Biochemist: The target is a plasmid stabilization protein from Salegentibacter: MAKDKPGAARKFKTDLLSEIRKISDYPYSFRPSIYFENENIREMIFKGYVIIFRIDSENKLILVFALLKHEDFPQ

The starting nanobody, numbered sequentially along its chain, is: QVQLVESGGGLVQAGGSLRLSCAASGFTFSSYVMYWYRQAPGKEREWVAAIIVLFDVTEYADSVKGRFTISRDNAKNTVYLQMNSLKPEDTAVYYCYVFVRRDYWGQGTQVTVSA

Here is the predicted structure of the unmutated complex.
Amino acid sequence: MAKDKPGAARKFKTDLLSEIRKISDYPYSFRPSIYFENENIREMIFKGYVIIFRIDSENKLILVFALLKHEDFPQ
Amino acid sequence: QVQLVESGGGLVQAGGSLRLSCAASGFTFSSYVMYWYRQAPGKEREWVAAIIVLFDVTEYADSVKGRFTISRDNAKNTVYLQMNSLKPEDTAVYYCYVFVRRDYWGQGTQVTVSA
């Protein structure tokens, strides 16, 4: 659906990357993921999608590793 | 079982091109972010490119921007790295990577760029 309108799709991608970049500022301010039972795996909600990332504070690294539609997550 | 299998490496002259492939299995391909890393002899492994598979959203290390393109084929569960305008400093073993509850690395594919 996001690929049906090229200009809207470009804005969506730009906005997504902008939100992902905010993770590095305060990664622990995002809620822990209930799906991974790990305090270093956090979630961000963006326009009906769940962005899941891992905090590796030992190496000062944030790894975004999964994006899922919100309704596709098993409860 | 998550598996990542890289291919397409080889020897190429500077200025040339190569296309690497990473065939993925054992996880829901579209739900994850796929990464390319590389490691030159005597150096630390470094990030090269990433793709958010679901949206075809890509990012690149500064050293490869404009020369390398990451892409995917959802029907084949495969990620690609098109490498153009290759330089001797691109010589490395290239690894495909994904995190699915733990780190998974491919076996690597050697890319050698001669002057």

Structural biologist: All structures and effects here come from computation, not from experiment.

Biochemist: The first round changes the binder's Y to V at position 32 and F to Y at position 55. What happens?

Structural biologist: Computed binding goes down sharply. Originally, Y32 in CDR1 lies against the target's F65 and A66, and F55 in CDR2 against its F12, L16, Y49 and L67. The variant has no reliable pose, but a hydroxyl may suit that greasy patch poorly.

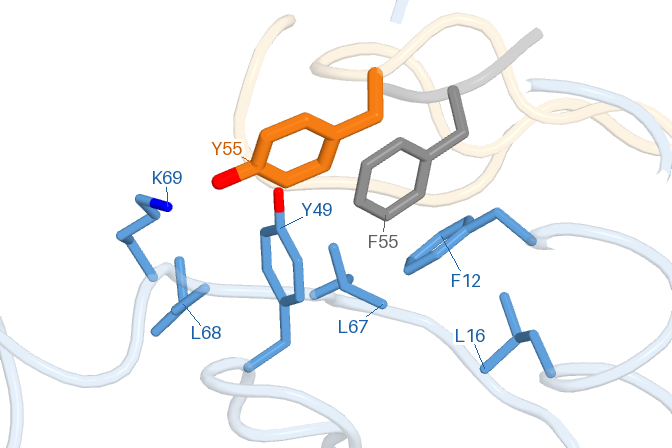
F to Y at position 55 near target F12, L16, Y49 and L67, with the old side chain gray, the new orange and the target blue. The close-ups each come from a single predicted structure, whose polar contacts are dashed; the text follows the consensus of the predictions, so the two can differ.

Biochemist: What about I to V at position 52, with F to Y at position 55?

Structural biologist: That scores below the starting design. The binder's I52 touches target L67, and valine might fall short, though an uncertain pose leaves the cause open.

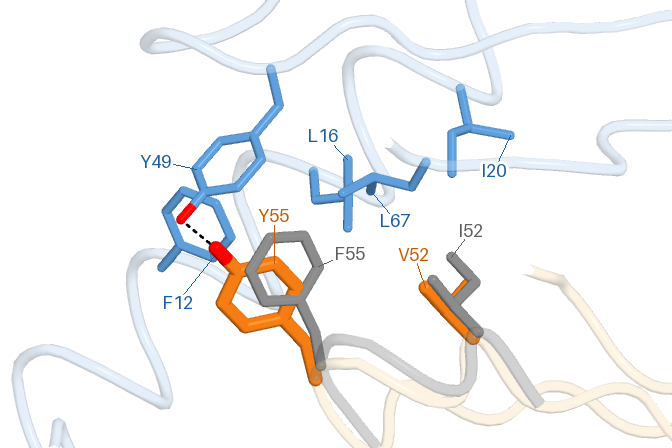
I to V at position 52 and F to Y at position 55, near target I20, Y49 and L67.

Biochemist: And Y to D at position 35, L to P at position 54 and V to A at position 57?

Structural biologist: They are predicted to impair binding severely. The binder's Y35 touches target L63 and hydrogen-bonds to the V64 backbone, while its L54 meets target Y49 and its V57 meets K13 and L17. No dependable pose emerges, but all three replacements remove nonpolar surface.

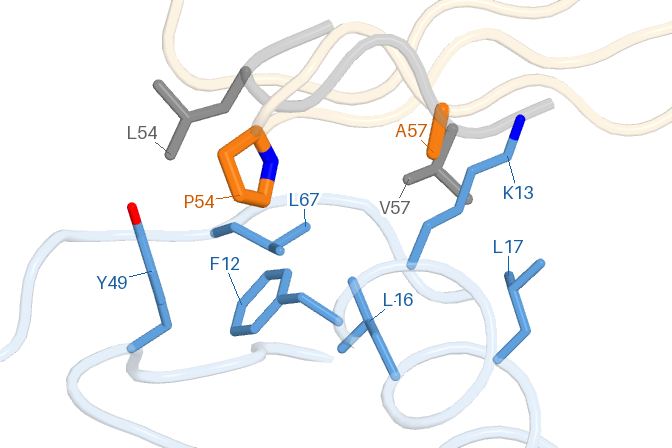
L to P at position 54 and V to A at position 57, near target K13, L17 and Y49.

Biochemist: Suppose Y to M at position 35 accompanies F to Y at position 55?

Structural biologist: The pair scores far below the start, without a trustworthy pose. Methionine cannot replace tyrosine's hydrogen bond to target V64, though either mutation could be responsible.

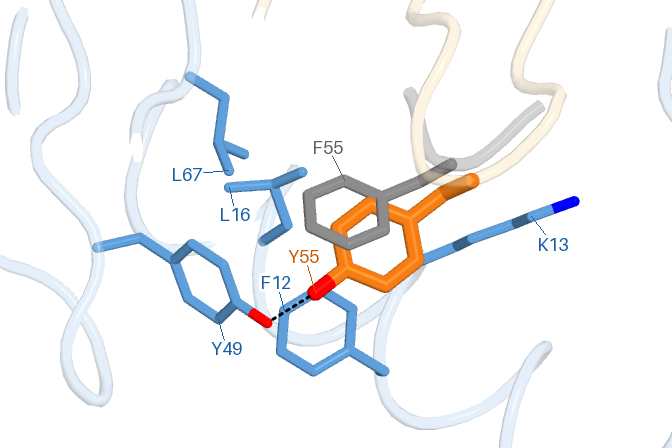
F to Y at position 55, near target F12, L16, Y49 and L67.

Biochemist: In CDR3, how do Y to D at position 97 and R to K at position 101 fare?

Structural biologist: They are expected to reduce affinity. The binder's Y97 hydrogen-bonds to target R54 and touches L63; its R101 bonds to the backbone of the target's Y35 and rests on F36. Shorter side chains may miss those partners, but the new pose is uncertain.

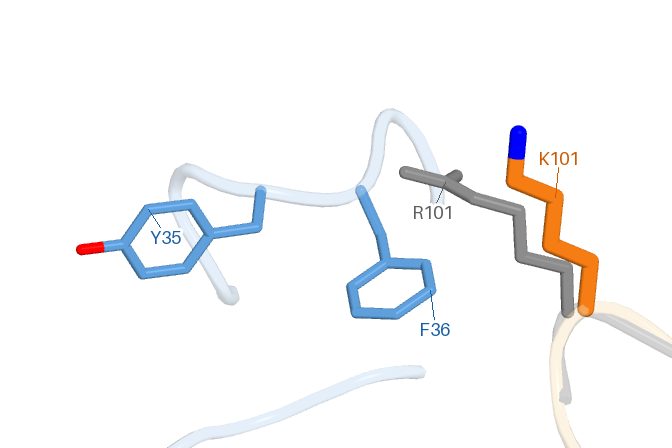
R to K at position 101, beside target Y35 and F36.

Biochemist: What about S to T at position 31, Y to R at position 32 and V to I at position 57?

Structural biologist: This is predicted to improve binding and becomes the running best. The binder's T31 keeps the backbone hydrogen bond to target L67 and adds contact with L68, plausibly through its extra methyl. Its R32 retains target A66 but loses F65, its I57 still meets K13 and L17, and its E59 slips off L17. No single mutation can be credited.

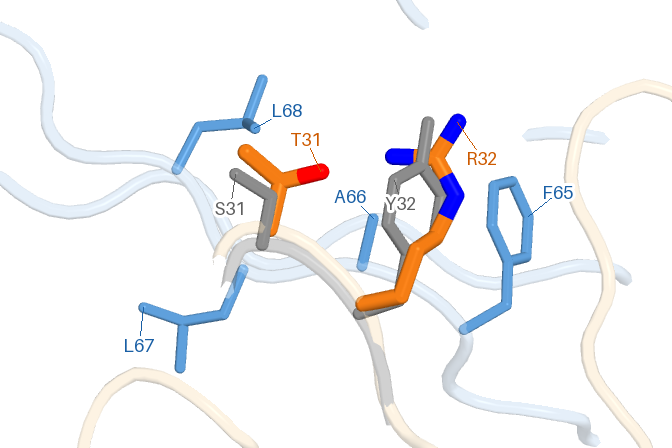
S to T at position 31 and Y to R at position 32, along target F65, A66, L67 and L68.

Biochemist: From there, F to N at position 55 and I to V at position 57?

Structural biologist: Computed binding drops steeply, and the pose is unresolved. Valine merely restores the original residue, so I suspect asparagine, a polar replacement for a ring lying against target F12, Y49 and L67.

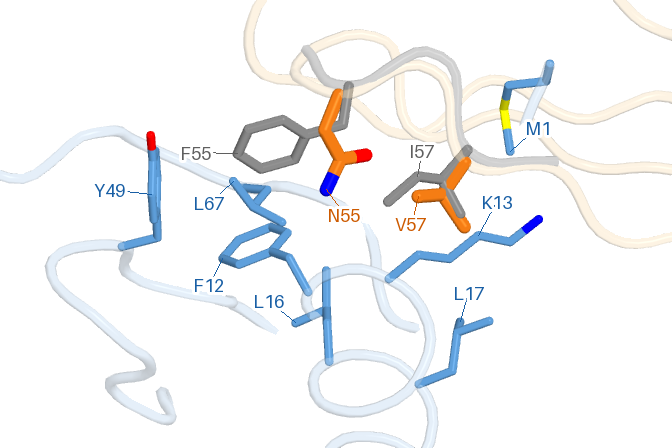
F to N at position 55 and I to V at position 57, overlaid on the earlier pose near target F12, K13, Y49 and L67.

Biochemist: And T to M at position 58 with R to V at position 101?

Structural biologist: Predicted binding is essentially unchanged, so neither is kept. The binder's T58 has no steady contact, and methionine only grazes target K13. Its V101 brushes F36 and loses arginine's bond to the target's Y35 backbone, suggesting that bond is dispensable.

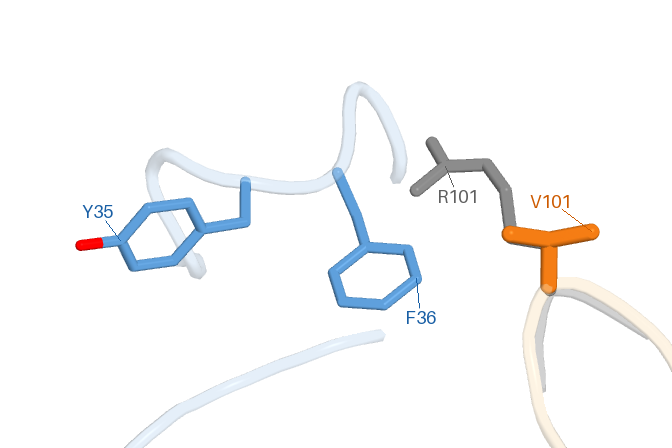
R to V at position 101, near target Y35 and F36.

Biochemist: What comes of I to F at position 52 and F to V at position 55?

Structural biologist: They are predicted to boost binding, and both enter the running best. The binder's F52 reaches beyond target L67 to I20 in the helix and V64 in the strand, while its V55 keeps Y49 and L67 but gives up F12. Binder V33, L54 and I57 gain target A66, L68 and F12 respectively, and binder R32 loses its packing on A66. Moving the ring may fill this hydrophobic surface better.

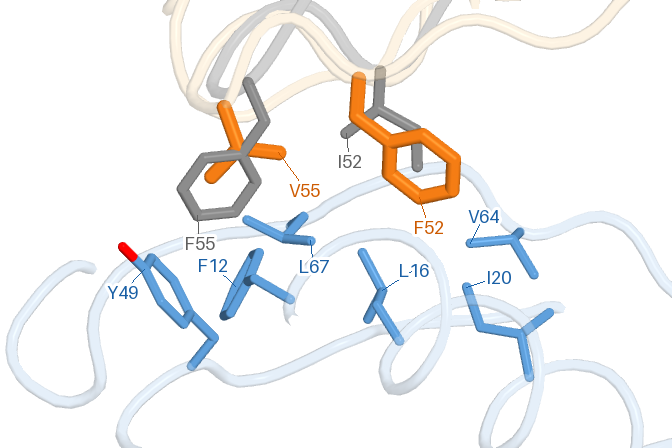
I to F at position 52 and F to V at position 55, near target I20, Y49, V64 and L67.

Biochemist: Next, L to F at position 54 and Y to N at position 97?

Structural biologist: That scores far below the running best. The binder's F54 keeps target Y49 and L67 but trades L68 for K69. Its N97 loses tyrosine's contact with target L63, and its F99 lets go of L63 too. Uncovering that leucine may be costly.

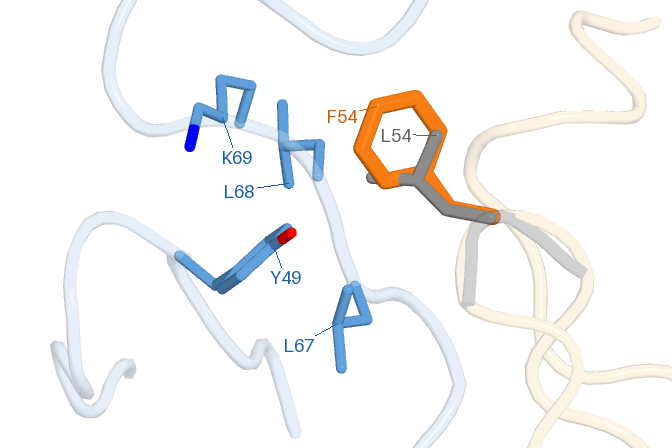
L to F at position 54, among target Y49, L67, L68 and K69.

Biochemist: How about T to V at position 31 and F to M at position 99?

Structural biologist: Computed binding goes up, and both carry forward. The binder's V31 preserves the backbone bond to target L67 and the contact with L68, which may prefer a wholly nonpolar neighbor. Its M99 keeps target R54, L63 and F65 but loses I41, so the contacts alone don't explain the gain.

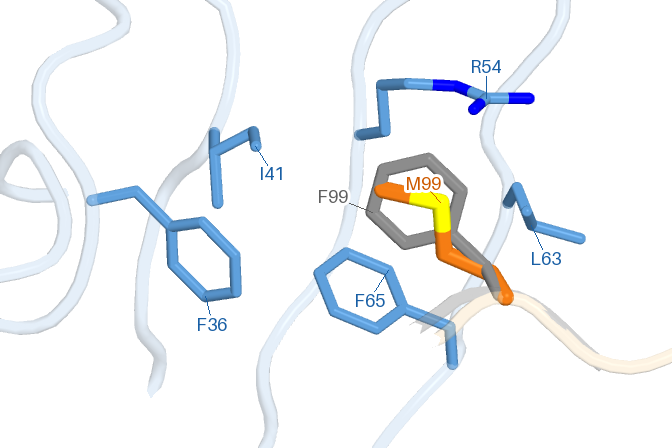
F to M at position 99, near target I41, R54, L63 and F65.

Biochemist: Then V to T at position 55 and V to I at position 100?

Structural biologist: They are expected to reduce affinity greatly, and no convincing pose appears. The binder's V100 only skims target F36 and F65, whereas its V55 sits on Y49 and L67. Threonine is similar in shape, so polarity may again be the trouble, though isoleucine could contribute.

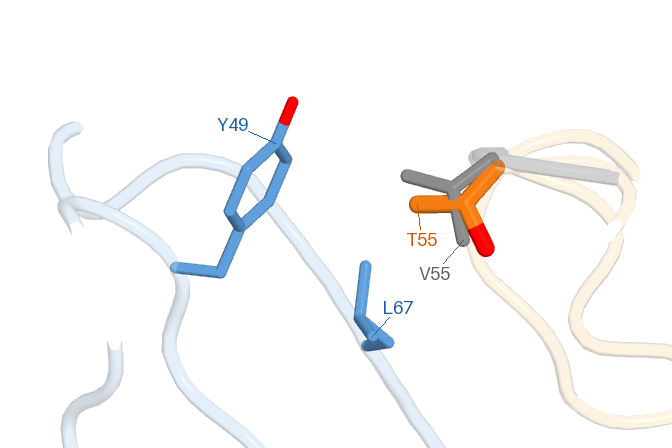
V to T at position 55, overlaid on the earlier pose beside target Y49 and L67.

Biochemist: What about F to L at position 27, T to A at position 28 and R to D at position 32?

Structural biologist: The trio is predicted to diminish binding heavily. The binder's F27 grazes target Q75, its T28 shares a backbone hydrogen bond with Q75, and its R32 brushes F65, A66, P74 and Q75. With such light contacts and no reliable new pose, the cause is unclear.

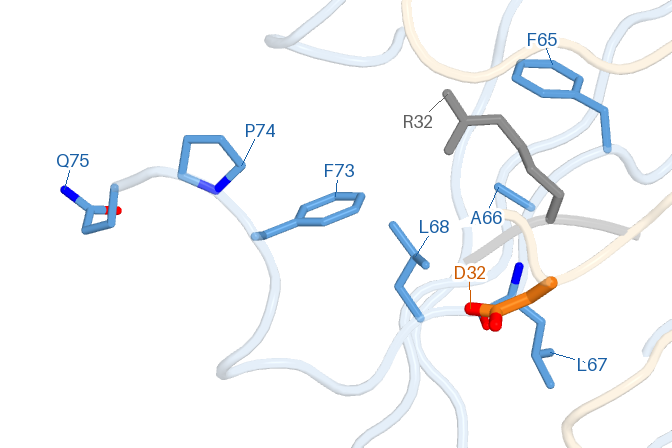
R to D at position 32, near target F65, A66, P74 and Q75.

Biochemist: And R to Y at position 32 with Y to W at position 35?

Structural biologist: Computed binding falls a long way. The binder's Y32 regains target F65 and A66, and its E59 forms a salt bridge with K13. However, its W35, though still touching target L63, loses the bond to V64, and its V33 stops packing against V64 and A66. The bulkier ring may disturb the fit along this strand.

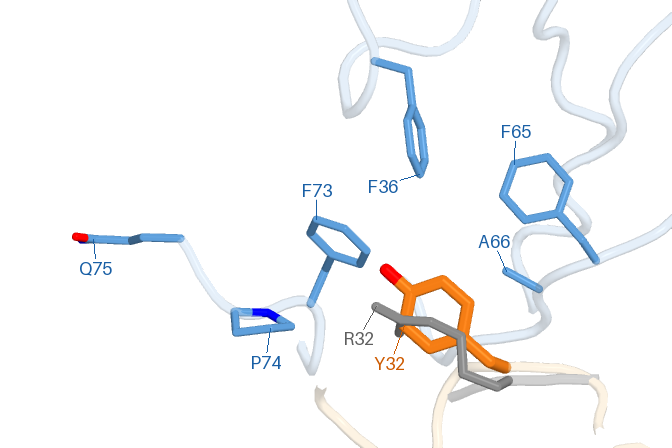
R to Y at position 32, near target F65, A66, P74 and Q75.

Biochemist: What follows from L to V at position 54 and T to V at position 58?

Structural biologist: These score below the running best. Binder position 58 keeps a backbone hydrogen bond to target K13, but V54 holds only target L67, losing Y49 and L68. Valine is probably too short to span all three.

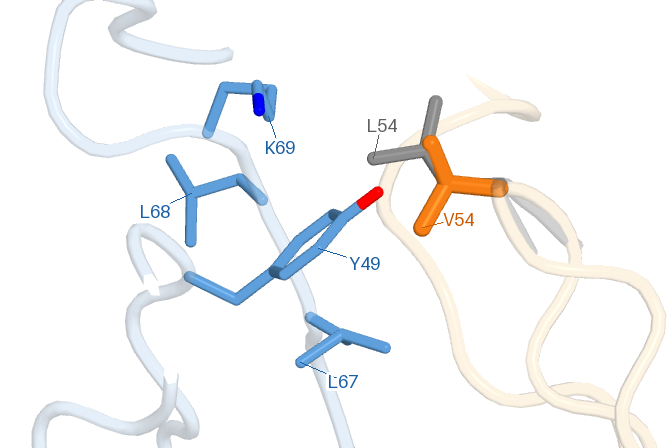
L to V at position 54, near target Y49, L67 and L68.

Biochemist: And Y to F at position 35 with F to L at position 52?

Structural biologist: They are predicted to impair binding greatly. The pose is doubtful, but they remove both the hydroxyl that bonds to target V64 and the ring spanning I20, V64 and L67.

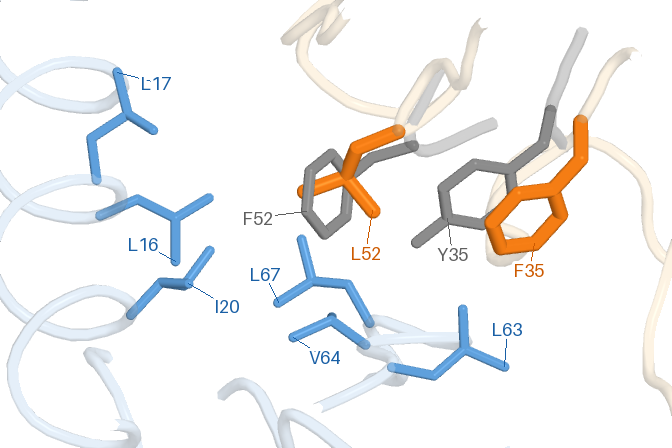
Y to F at position 35 and F to L at position 52, near target I20, L63, V64 and L67.

Biochemist: Which design is best overall?

Structural biologist: The one carrying V31, R32, F52, V55, I57 and M99, which scores far above the start and has a confidently predicted interface: QVQLVESGGGLVQAGGSLRLSCAASGFTFSVRVMYWYRQAPGKEREWVAAIFVLVDITEYADSVKGRFTISRDNAKNTVYLQMNSLKPEDTAVYYCYVMVRRDYWGQGTQVTVSA

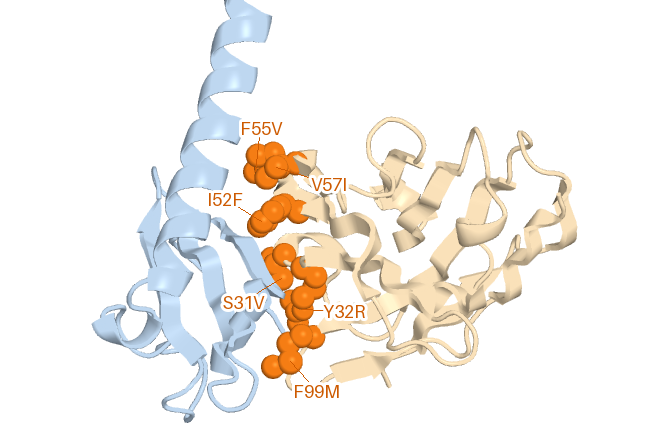
The final complex, with the target pale blue, the binder pale orange and side chains differing from the start as orange spheres.

Biochemist: So what does this target want?

Structural biologist: The predictions favor hydrophobic cover for its strand from L63 to L68 and the nearby helix. Binder V31 and V33 make backbone hydrogen bonds to target L67 and F65, while binder Y35 supplies a hydroxyl for the V64 backbone. In CDR2, they favor an aromatic at 52, leucine at 54, a small nonpolar residue at 55 alongside that aromatic, and isoleucine at 57. In CDR3, Y97 and M99 cover target L63, and D103 pairs with target R54.

Avoid polar groups at binder position 55, replacing its Y35 or L54, and small polar residues at 97. Those mutations always came in combination, so each warning is an inference.